# Mutating a nanobody against a glutathione transferase

A lone tryptophan lay in the binding site, on a helical surface rich in arginine and bordered by the target's C-terminal loop. The target was a glutathione transferase from Rhodospirillales, and the binder a 124-residue nanobody. All structures and binding outcomes here were predicted by computer, and none was measured.

Target sequence: MTDLQLSGPINGTHVVAARLACEEKGLSFAFEEPDLLKAGGFRLNDLLSYLCERQPTLTHQGLMLFDLEAILRYLDEAFPGPILQPEKARERALMTQIMAVIRQHLCPSAVSVVIGQRLFTPFLGGAMDLAPVTRILPAMRDTLYAIEQLSLLCHDGERSDFLVGGDVTLADIMLLPIAGYLMVTPEGREAIHASTRLARWWVVASRRAAWARAKPPLLAGRDGGMR

Starting nanobody: AVQLQASGGGFVQPGGSLRLSCAASGFTVGDADMGWFRQAPGKEREFVSYISAFVDYTYYEDSVKGRFTISRDNSKNTVYLQMNSLRAEDTATYYCAATFYTGPGPFEEGYEFWGQGTQVTVSS

In silico complex, binder last:
């Protein structure tokens, strides 16, 4: 049995991605959320930045990792279960390029601004400010378009339900938590629906059992035949 | 059992209006993403509009935007499609559909439940 432990803000997209990777691999893990969100004395903006930006921490048999992409690679490579990285170097490069676009461009726009104002600010008891949301939309849309175009390069005219190749990869794992939050916001839903490729990807990706198990508490109860 | 009953189709002149109804049973319409699709003879079924659960977000195919309005009446457990300024190319069988999954988009496979169609014919 593994002594794998993850920690970080349970509603943060980076933490959800790490948990999603564990679910896709079929791994058991312990989870600990730091008490910062429950402790007094922090300003709203500090808690918001923490929730939007905090990378998960992984510990395993003396190893400690502090970066999401390092964690995802380790989870895929060090443990049994479905392989989450393509075998061919070209496809792995394209996967990694999509992951870089997500980290460098989608997280600052979609997560820190759209998701931050629409979901995290009210969750933390603050009043949302939609002006920055309106201003960031072109950049977020351009980034989603870039992800779409990079994904199309990975497919030789064939329809695929995944961002790279014929199965789920670390690129899908990084995008899905962000998309999940975006889909419960008006701006995010519109932006994803503007891309036929990403809209189709969302329908398939969001119905995976691993996603149902990894969804953050803030999104829980919004999925499946609830009655 | 989940059931959807579409009605309100008919024969109308170009420029006219119709309102389609989709009555739901077995679930509350406010809890599901609900949509309309249409299929003209010899063509693939195409997306028209959907209305989201919870957030009341609406989304329209470009050719109907500004002319069609999707709405929901929870007291009657019914979704409507108000169609104004109808054109010959709007002639089709119209289907309503529903899903409890978030964000089905314009794709047929995104919707779990389908009503029987209602015919709309726009002709001079």
């Amino acid at each position: 049995m593994t002594d794998l432990q993850l920690s970080g803000p349970i509603n943060g997209t980076h933490v959800v991605a790490a948990r999603l990777a564990c679910e896709e691999k079929g791994l058991s893990f312990a989870f600990e959320e730091p008490d910062l969100l429950k402790a007094g004395g922090f300003r709203l903006n500090d808690l918001l930045s923490y929730l939007c930006e905090r990378q998960p921490t992984l510990t395993h048999q003396g190893l400690m990792l502090f970066d999401l992409e390092a964690i995802l690679r380790y989870l895929d490579e060090a443990f049994p279960g479905p392989i989450l990285q393509p075998e061919k170097a070209r496809e792995r490069a394209l996967m990694t390029q999509i992951m870089a676009v997500i980290r460098q461009h989608l997280c600052p726009s979609a997560v820190s601004v759209v998701i931050g104002q629409r979901l995290f600010t009210p969750f933390l008891g603050g009043a949302m400010d939609l002006a920055p949301v309106t201003r960031i939309l072109p950049a977020m849309r351009d980034t989603l378009y870039a992800i779409e175009q990079l994904s199309l390069l990975c497919h030789d005219g064939e329809r695929s339900d995944f961002l790279v190749g014929g199965d789920v990869t670390l690129a899908d794992i990084m995008l899905l938590p962000i998309a999940g939050y975006l889909m419960v916001t008006p701006e995010g839903r519109e932006a994803i629906h503007a891309s036929t490729r990403l809209a189709r990807w969302w329908v398939v990706a969001s119905r995976r059992a691993a996603w149902a198990r990894a969804k953050p508490p803030l999104l829980a109860g919004r999925d499946g035949g609830m009655r | 059992a989940v059931q959807l009953q579409a009605s309100g189709g008919g024969f109308v002149q170009p420029g006219g209006s119709l309102r389609l109804s989709c009555a739901a049973s077995g679930f509350t319409v406010g809890d599901a993403d609900m949509g309309w699709f249409r299929q003209a003879p010899g063509k693939e079924r195409e997306f028209v509009s959907y209305i989201s659960a919870f957030v009341d977000y609406t989304y329209y195919e470009d050719s109907v935007k500004g002319r069609f309005t999707i709405s929901r009446d929870n007291s009657k457990n019914t979704v409507y499609l108000q169609m104004n300024s109808l054109r010959a190319e709007d002639t089709a069988t119209y289907y309503c559909a529903a899903t409890f999954y978030t964000g089905p988009g314009p794709f047929e496979e995104g919707y779990e439940f389908w009503g029987q169609g209602t015919q709309v014919t726009v002709s001079s």

Residues were numbered sequentially along each chain, not by an antibody scheme. Each step mutated the best variant so far, called the working design.

## Step 1: glycine 26 to glutamate

Gly26, in the nanobody's CDR1, had no lasting contact with the target. In silico, its mutation to glutamate left affinity about the same. Glu26 found no partner either, which probably explained the result, and glycine was retained.

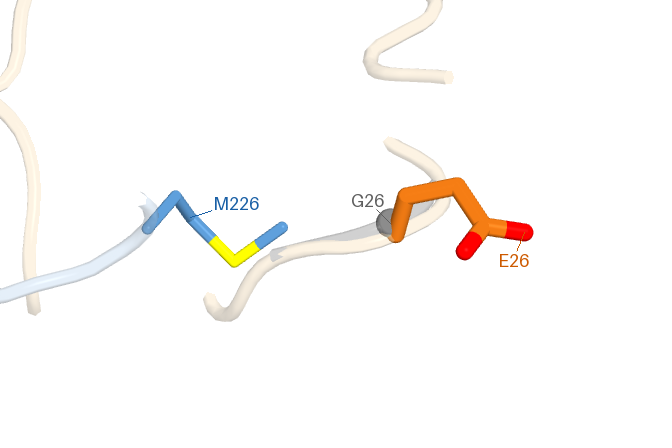
Glycine 26 (gray) to glutamate (orange), with the old binder overlaid on the new pose and target Met226 in blue. Dashes in these pictures mark polar contacts in a single prediction; the text goes by what most predictions agree on, which may be fewer bonds.

## Step 2: phenylalanine 100 to asparagine

Phe100, in CDR3, rested against target Gly225. When it became asparagine, predicted affinity climbed, and the mutation was kept.

Asn100 hydrogen-bonded to the backbone of target Gly224, Gly225 and Met226 and lay against Met226. Binder Val2 and Phe27 also reached that methionine, while binder Val55 met target Val184. Glycine-rich loops leave their backbone accessible, which probably suited an amide better than a phenyl ring.

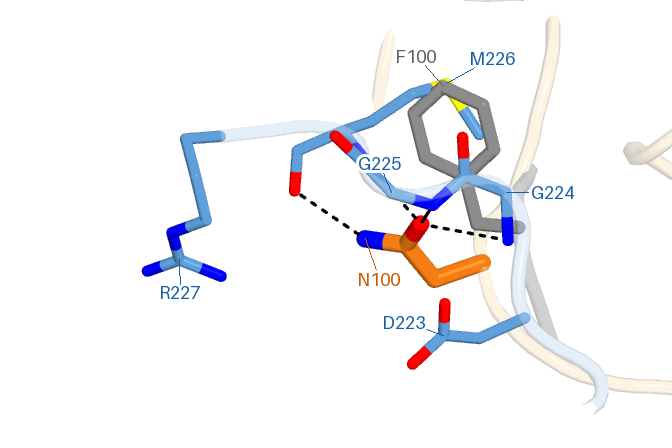
Phenylalanine 100 to asparagine, beside the target loop from Asp223 to Arg227.

## Step 3: serine 52 to threonine

Ser52, in CDR2, only grazed target Arg189. The threonine variant showed greatly reduced predicted binding and was dropped. It could not be placed reliably on the target. The added methyl group may have crowded its neighbors, but so faint a contact did not explain the loss.

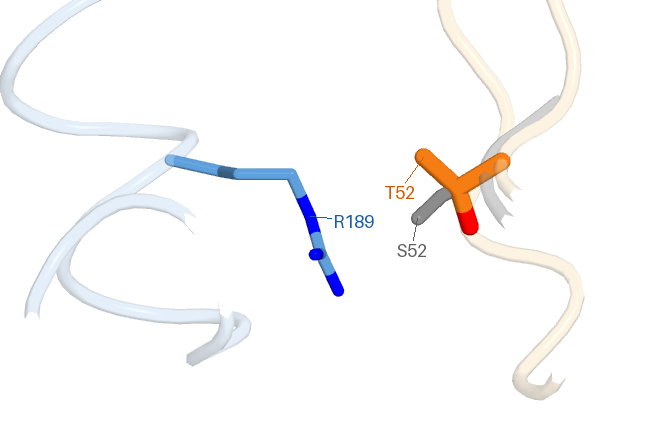
Serine 52 to threonine, near target Arg189.

## Step 4: phenylalanine 107 to asparagine

Phe107, in CDR3, lay across target Thr196, Ala199, Arg200 and Val203. Applied here, asparagine was predicted to be highly detrimental, so phenylalanine stayed. No dependable complex emerged, perhaps because a short, polar side chain could not cover this largely nonpolar helical patch.

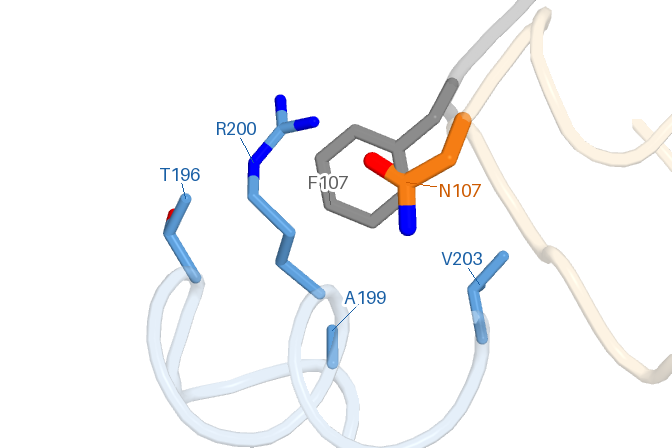
Phenylalanine 107 to asparagine, overlaid on the earlier pose with target Thr196, Ala199, Arg200 and Val203.

## Step 5: aspartate 33 to asparagine

Asp33, in CDR1, formed a salt bridge with target Arg189. What asparagine did was sharply reduce predicted binding, and it was rejected. The binder's position became uncertain. Since the two side chains are nearly the same size, the negative charge was probably what mattered.

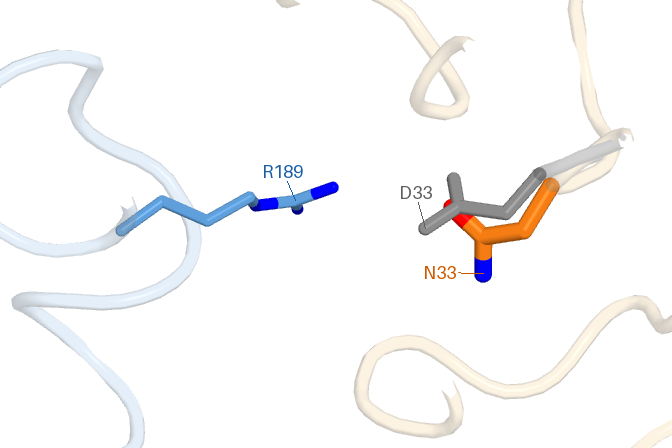
Aspartate 33 to asparagine, overlaid on the earlier pose with target Arg189.

## Step 6: tyrosine 50 to tryptophan and phenylalanine 107 to tyrosine

Tyr50, in CDR2, leaned on target His193 and hydrogen-bonded to it, while Phe107 covered its helical patch. The variant carrying Trp50 and Tyr107 was predicted to be a far worse binder than the working design and was discarded. It had no convincing bound arrangement. Either larger side chain might have crowded the interface, but their effects could not be separated.

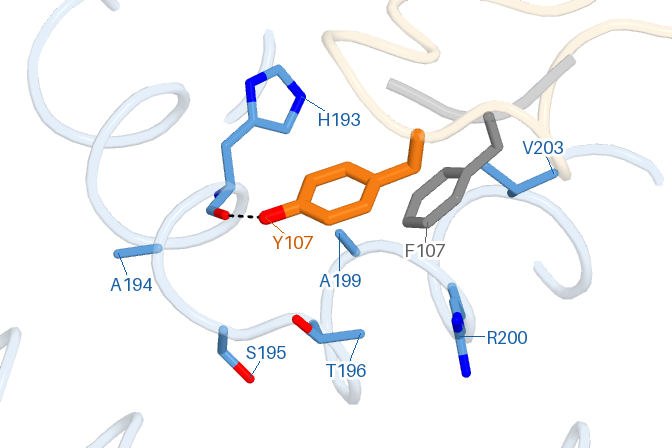
Phenylalanine 107 to tyrosine, among target residues including His193, Thr196, Ala199, Arg200 and Val203.

## Step 7: glutamate 112 to aspartate

Glu112, in CDR3, had no stable partner on the target. In silico, shortening it to aspartate raised affinity, and this variant became the working design.

Asp112 formed a salt bridge with target Arg207. Elsewhere, binder Val55 gained contact with target Pro186, and binder Phe107 lost target Val203. The charge was unchanged, so the shorter side chain probably held its carboxylate in a more useful position.

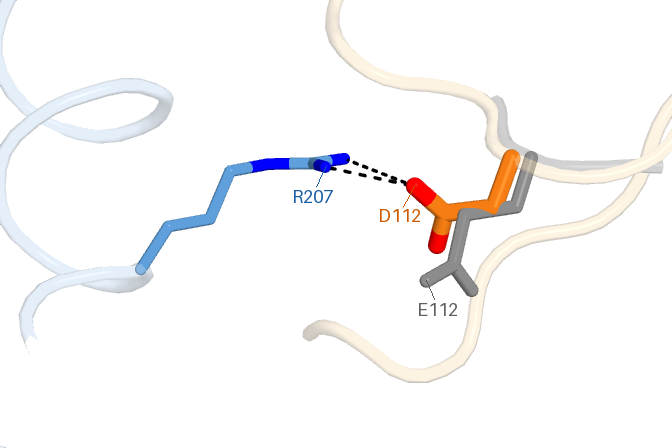
Glutamate 112 to aspartate, beside target Arg207.

## Step 8: phenylalanine 27 to leucine and valine 55 to isoleucine

Phe27, in CDR1, touched target Met226, and Val55, in CDR2, touched target Val184, Thr185 and Pro186. When they became leucine and isoleucine, respectively, predicted affinity was roughly preserved. Neither mutation was carried forward.

Ile55 exchanged target Pro186 for Arg189, and binder Thr102 reached target Asp223. Leu27 made no lasting contact, binder Val2 and Ala98 left Met226, and binder Ser52 lost a hydrogen bond to Arg189. Either gains offset losses, or these contacts contributed little.

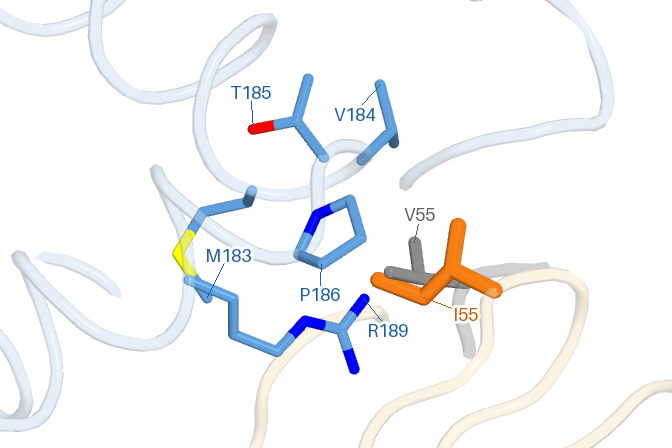
Valine 55 to isoleucine, with target Met183, Val184, Thr185, Pro186 and Arg189.

## Step 9: tyrosine 50 to arginine

Tyr50 now hydrogen-bonded to target Arg189 as well as His193, and still rested on the histidine. The arginine variant showed much weaker predicted binding and was set aside. Its placement was unreliable, plausibly because it gave up an aromatic ring and brought positive charge close to Arg189.

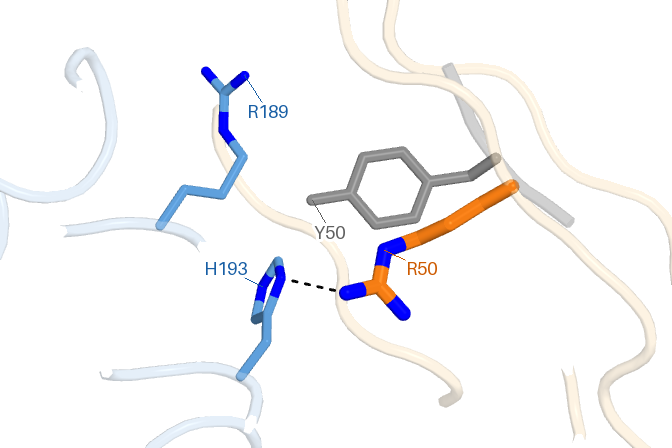
Tyrosine 50 to arginine, with target Arg189 and His193.

## Step 10: threonine 102 to asparagine and proline 104 to serine

In CDR3, Thr102 touched target Met183 and hydrogen-bonded through its backbone to target Trp202, while Pro104 brushed target Val203. Applied together, Asn102 and Ser104 were predicted to be severely detrimental, and neither was kept. No trustworthy complex resulted. Losing threonine's methyl group or proline's rigidity could have been responsible, but neither was tested alone.

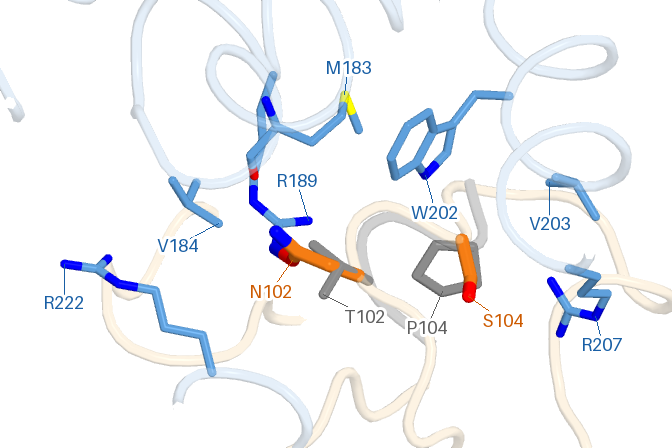
Threonine 102 to asparagine and proline 104 to serine, near target residues including Met183, Trp202 and Val203.

## Step 11: tyrosine 57 to isoleucine

Tyr57, in CDR2, lay against target Arg189 and Glu190 and hydrogen-bonded to Glu190 and His193. The effect of isoleucine was to cut predicted binding steeply, so tyrosine remained. The variant had no well-defined binding position, perhaps because isoleucine offered neither a flat ring nor a hydroxyl.

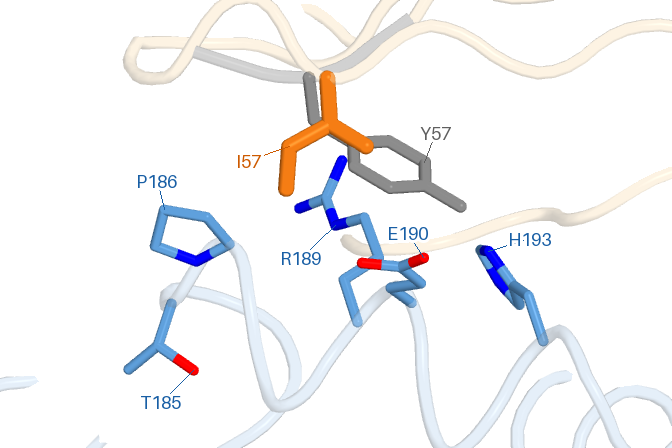
Tyrosine 57 to isoleucine, with target Thr185, Pro186, Arg189, Glu190 and His193.

## Step 12: tyrosine 59 to serine

Tyr59, in CDR2, also pressed against target His193. The serine variant was a much poorer predicted binder than the working design and was not adopted. Ser59 made no lasting contact, and hydrogen bonds disappeared between binder Tyr50 and His193 and between the binder's Glu109 backbone and target Arg207. The ring therefore seemed to support the interface beyond its own contact.

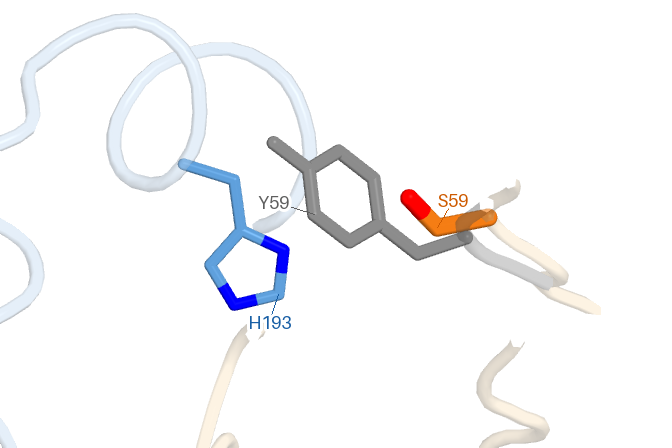
Tyrosine 59 to serine, beside target His193.

## Step 13: phenylalanine 107 to histidine

Phe107 still covered target Thr196, Ala199 and Arg200. In silico, histidine lowered affinity greatly, and the working design stood. The variant could not be positioned with confidence. Like asparagine and tyrosine, histidine added polarity, suggesting that this patch preferred a purely hydrophobic ring.

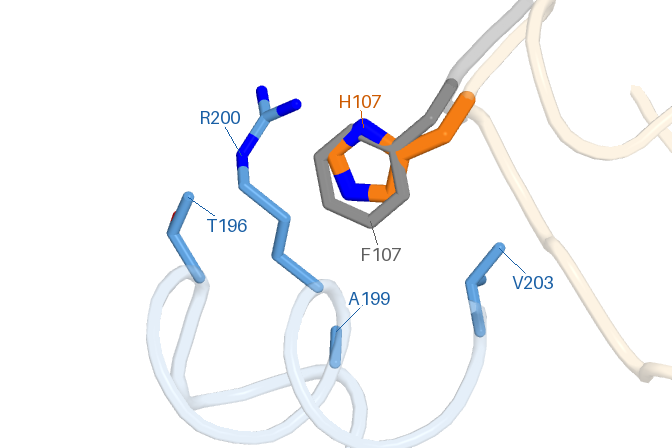
Phenylalanine 107 to histidine, overlaid on the earlier pose with target Thr196, Ala199, Arg200 and Val203.

## Step 14: phenylalanine 27 to aspartate and phenylalanine 54 to aspartate

Phe27 lay against target Met226, and Phe54, in CDR2, against target Arg222. When both became aspartate, predicted affinity rose, and both mutations were kept.

Asp54 formed a salt bridge with target Arg189, whereas Asp27 had no stable partner. Binder Val2 and Ala98 left Met226, and binder Tyr50 lost its hydrogen bond to target His193. Added negative charge plausibly suited this arginine-rich surface, although neither mutation could be credited alone.

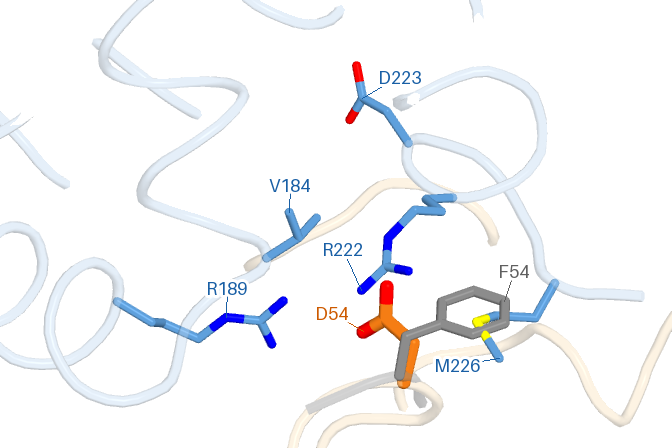
Phenylalanine 54 to aspartate, with target Val184, Arg189, Arg222, Asp223 and Met226.

## The design carrying Asp27, Asp54, Asn100 and Asp112

The step 14 variant was the best overall, with a confidently modelled interface and far better predicted binding than the start.

Final nanobody: AVQLQASGGGFVQPGGSLRLSCAASGDTVGDADMGWFRQAPGKEREFVSYISADVDYTYYEDSVKGRFTISRDNSKNTVYLQMNSLRAEDTATYYCAATNYTGPGPFEEGYDFWGQGTQVTVSS

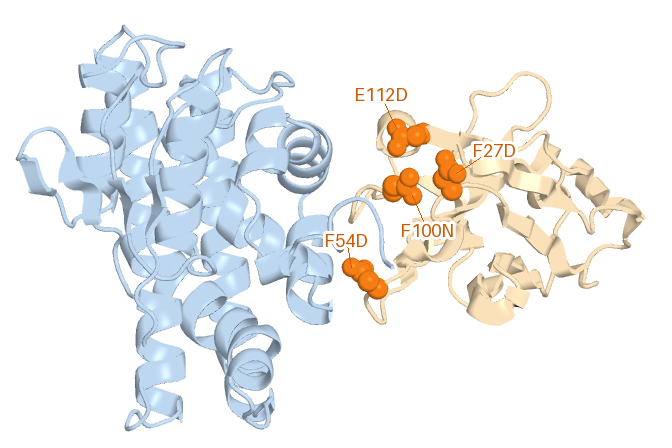
The whole final complex, with the target pale blue, the binder pale orange and side chains differing from the start as orange spheres.

## What the predictions favored

The predictions favored acidic binder side chains facing the target's arginines: Asp33 and Asp54 at Arg189, Asp112 at Arg207, and the unvaried Glu109 at Arg159 and Arg200. They also favored aromatic rings against the target's helices, with binder Tyr50, Tyr57 and Tyr59 around His193 and binder Phe107 on Thr196, Ala199 and Arg200. At the target's loop, the smaller, polar Asn100 was preferred, although only a backbone-to-backbone hydrogen bond with target Gly225 remained in the final model.

Contacts with target Met226 appeared dispensable. The binder changes to avoid, by these predictions, were neutralizing Asp33, branching Ser52, putting positive charge at position 50, removing the CDR2 tyrosine rings, making position 107 polar, and replacing Thr102 and Pro104 together with asparagine and serine.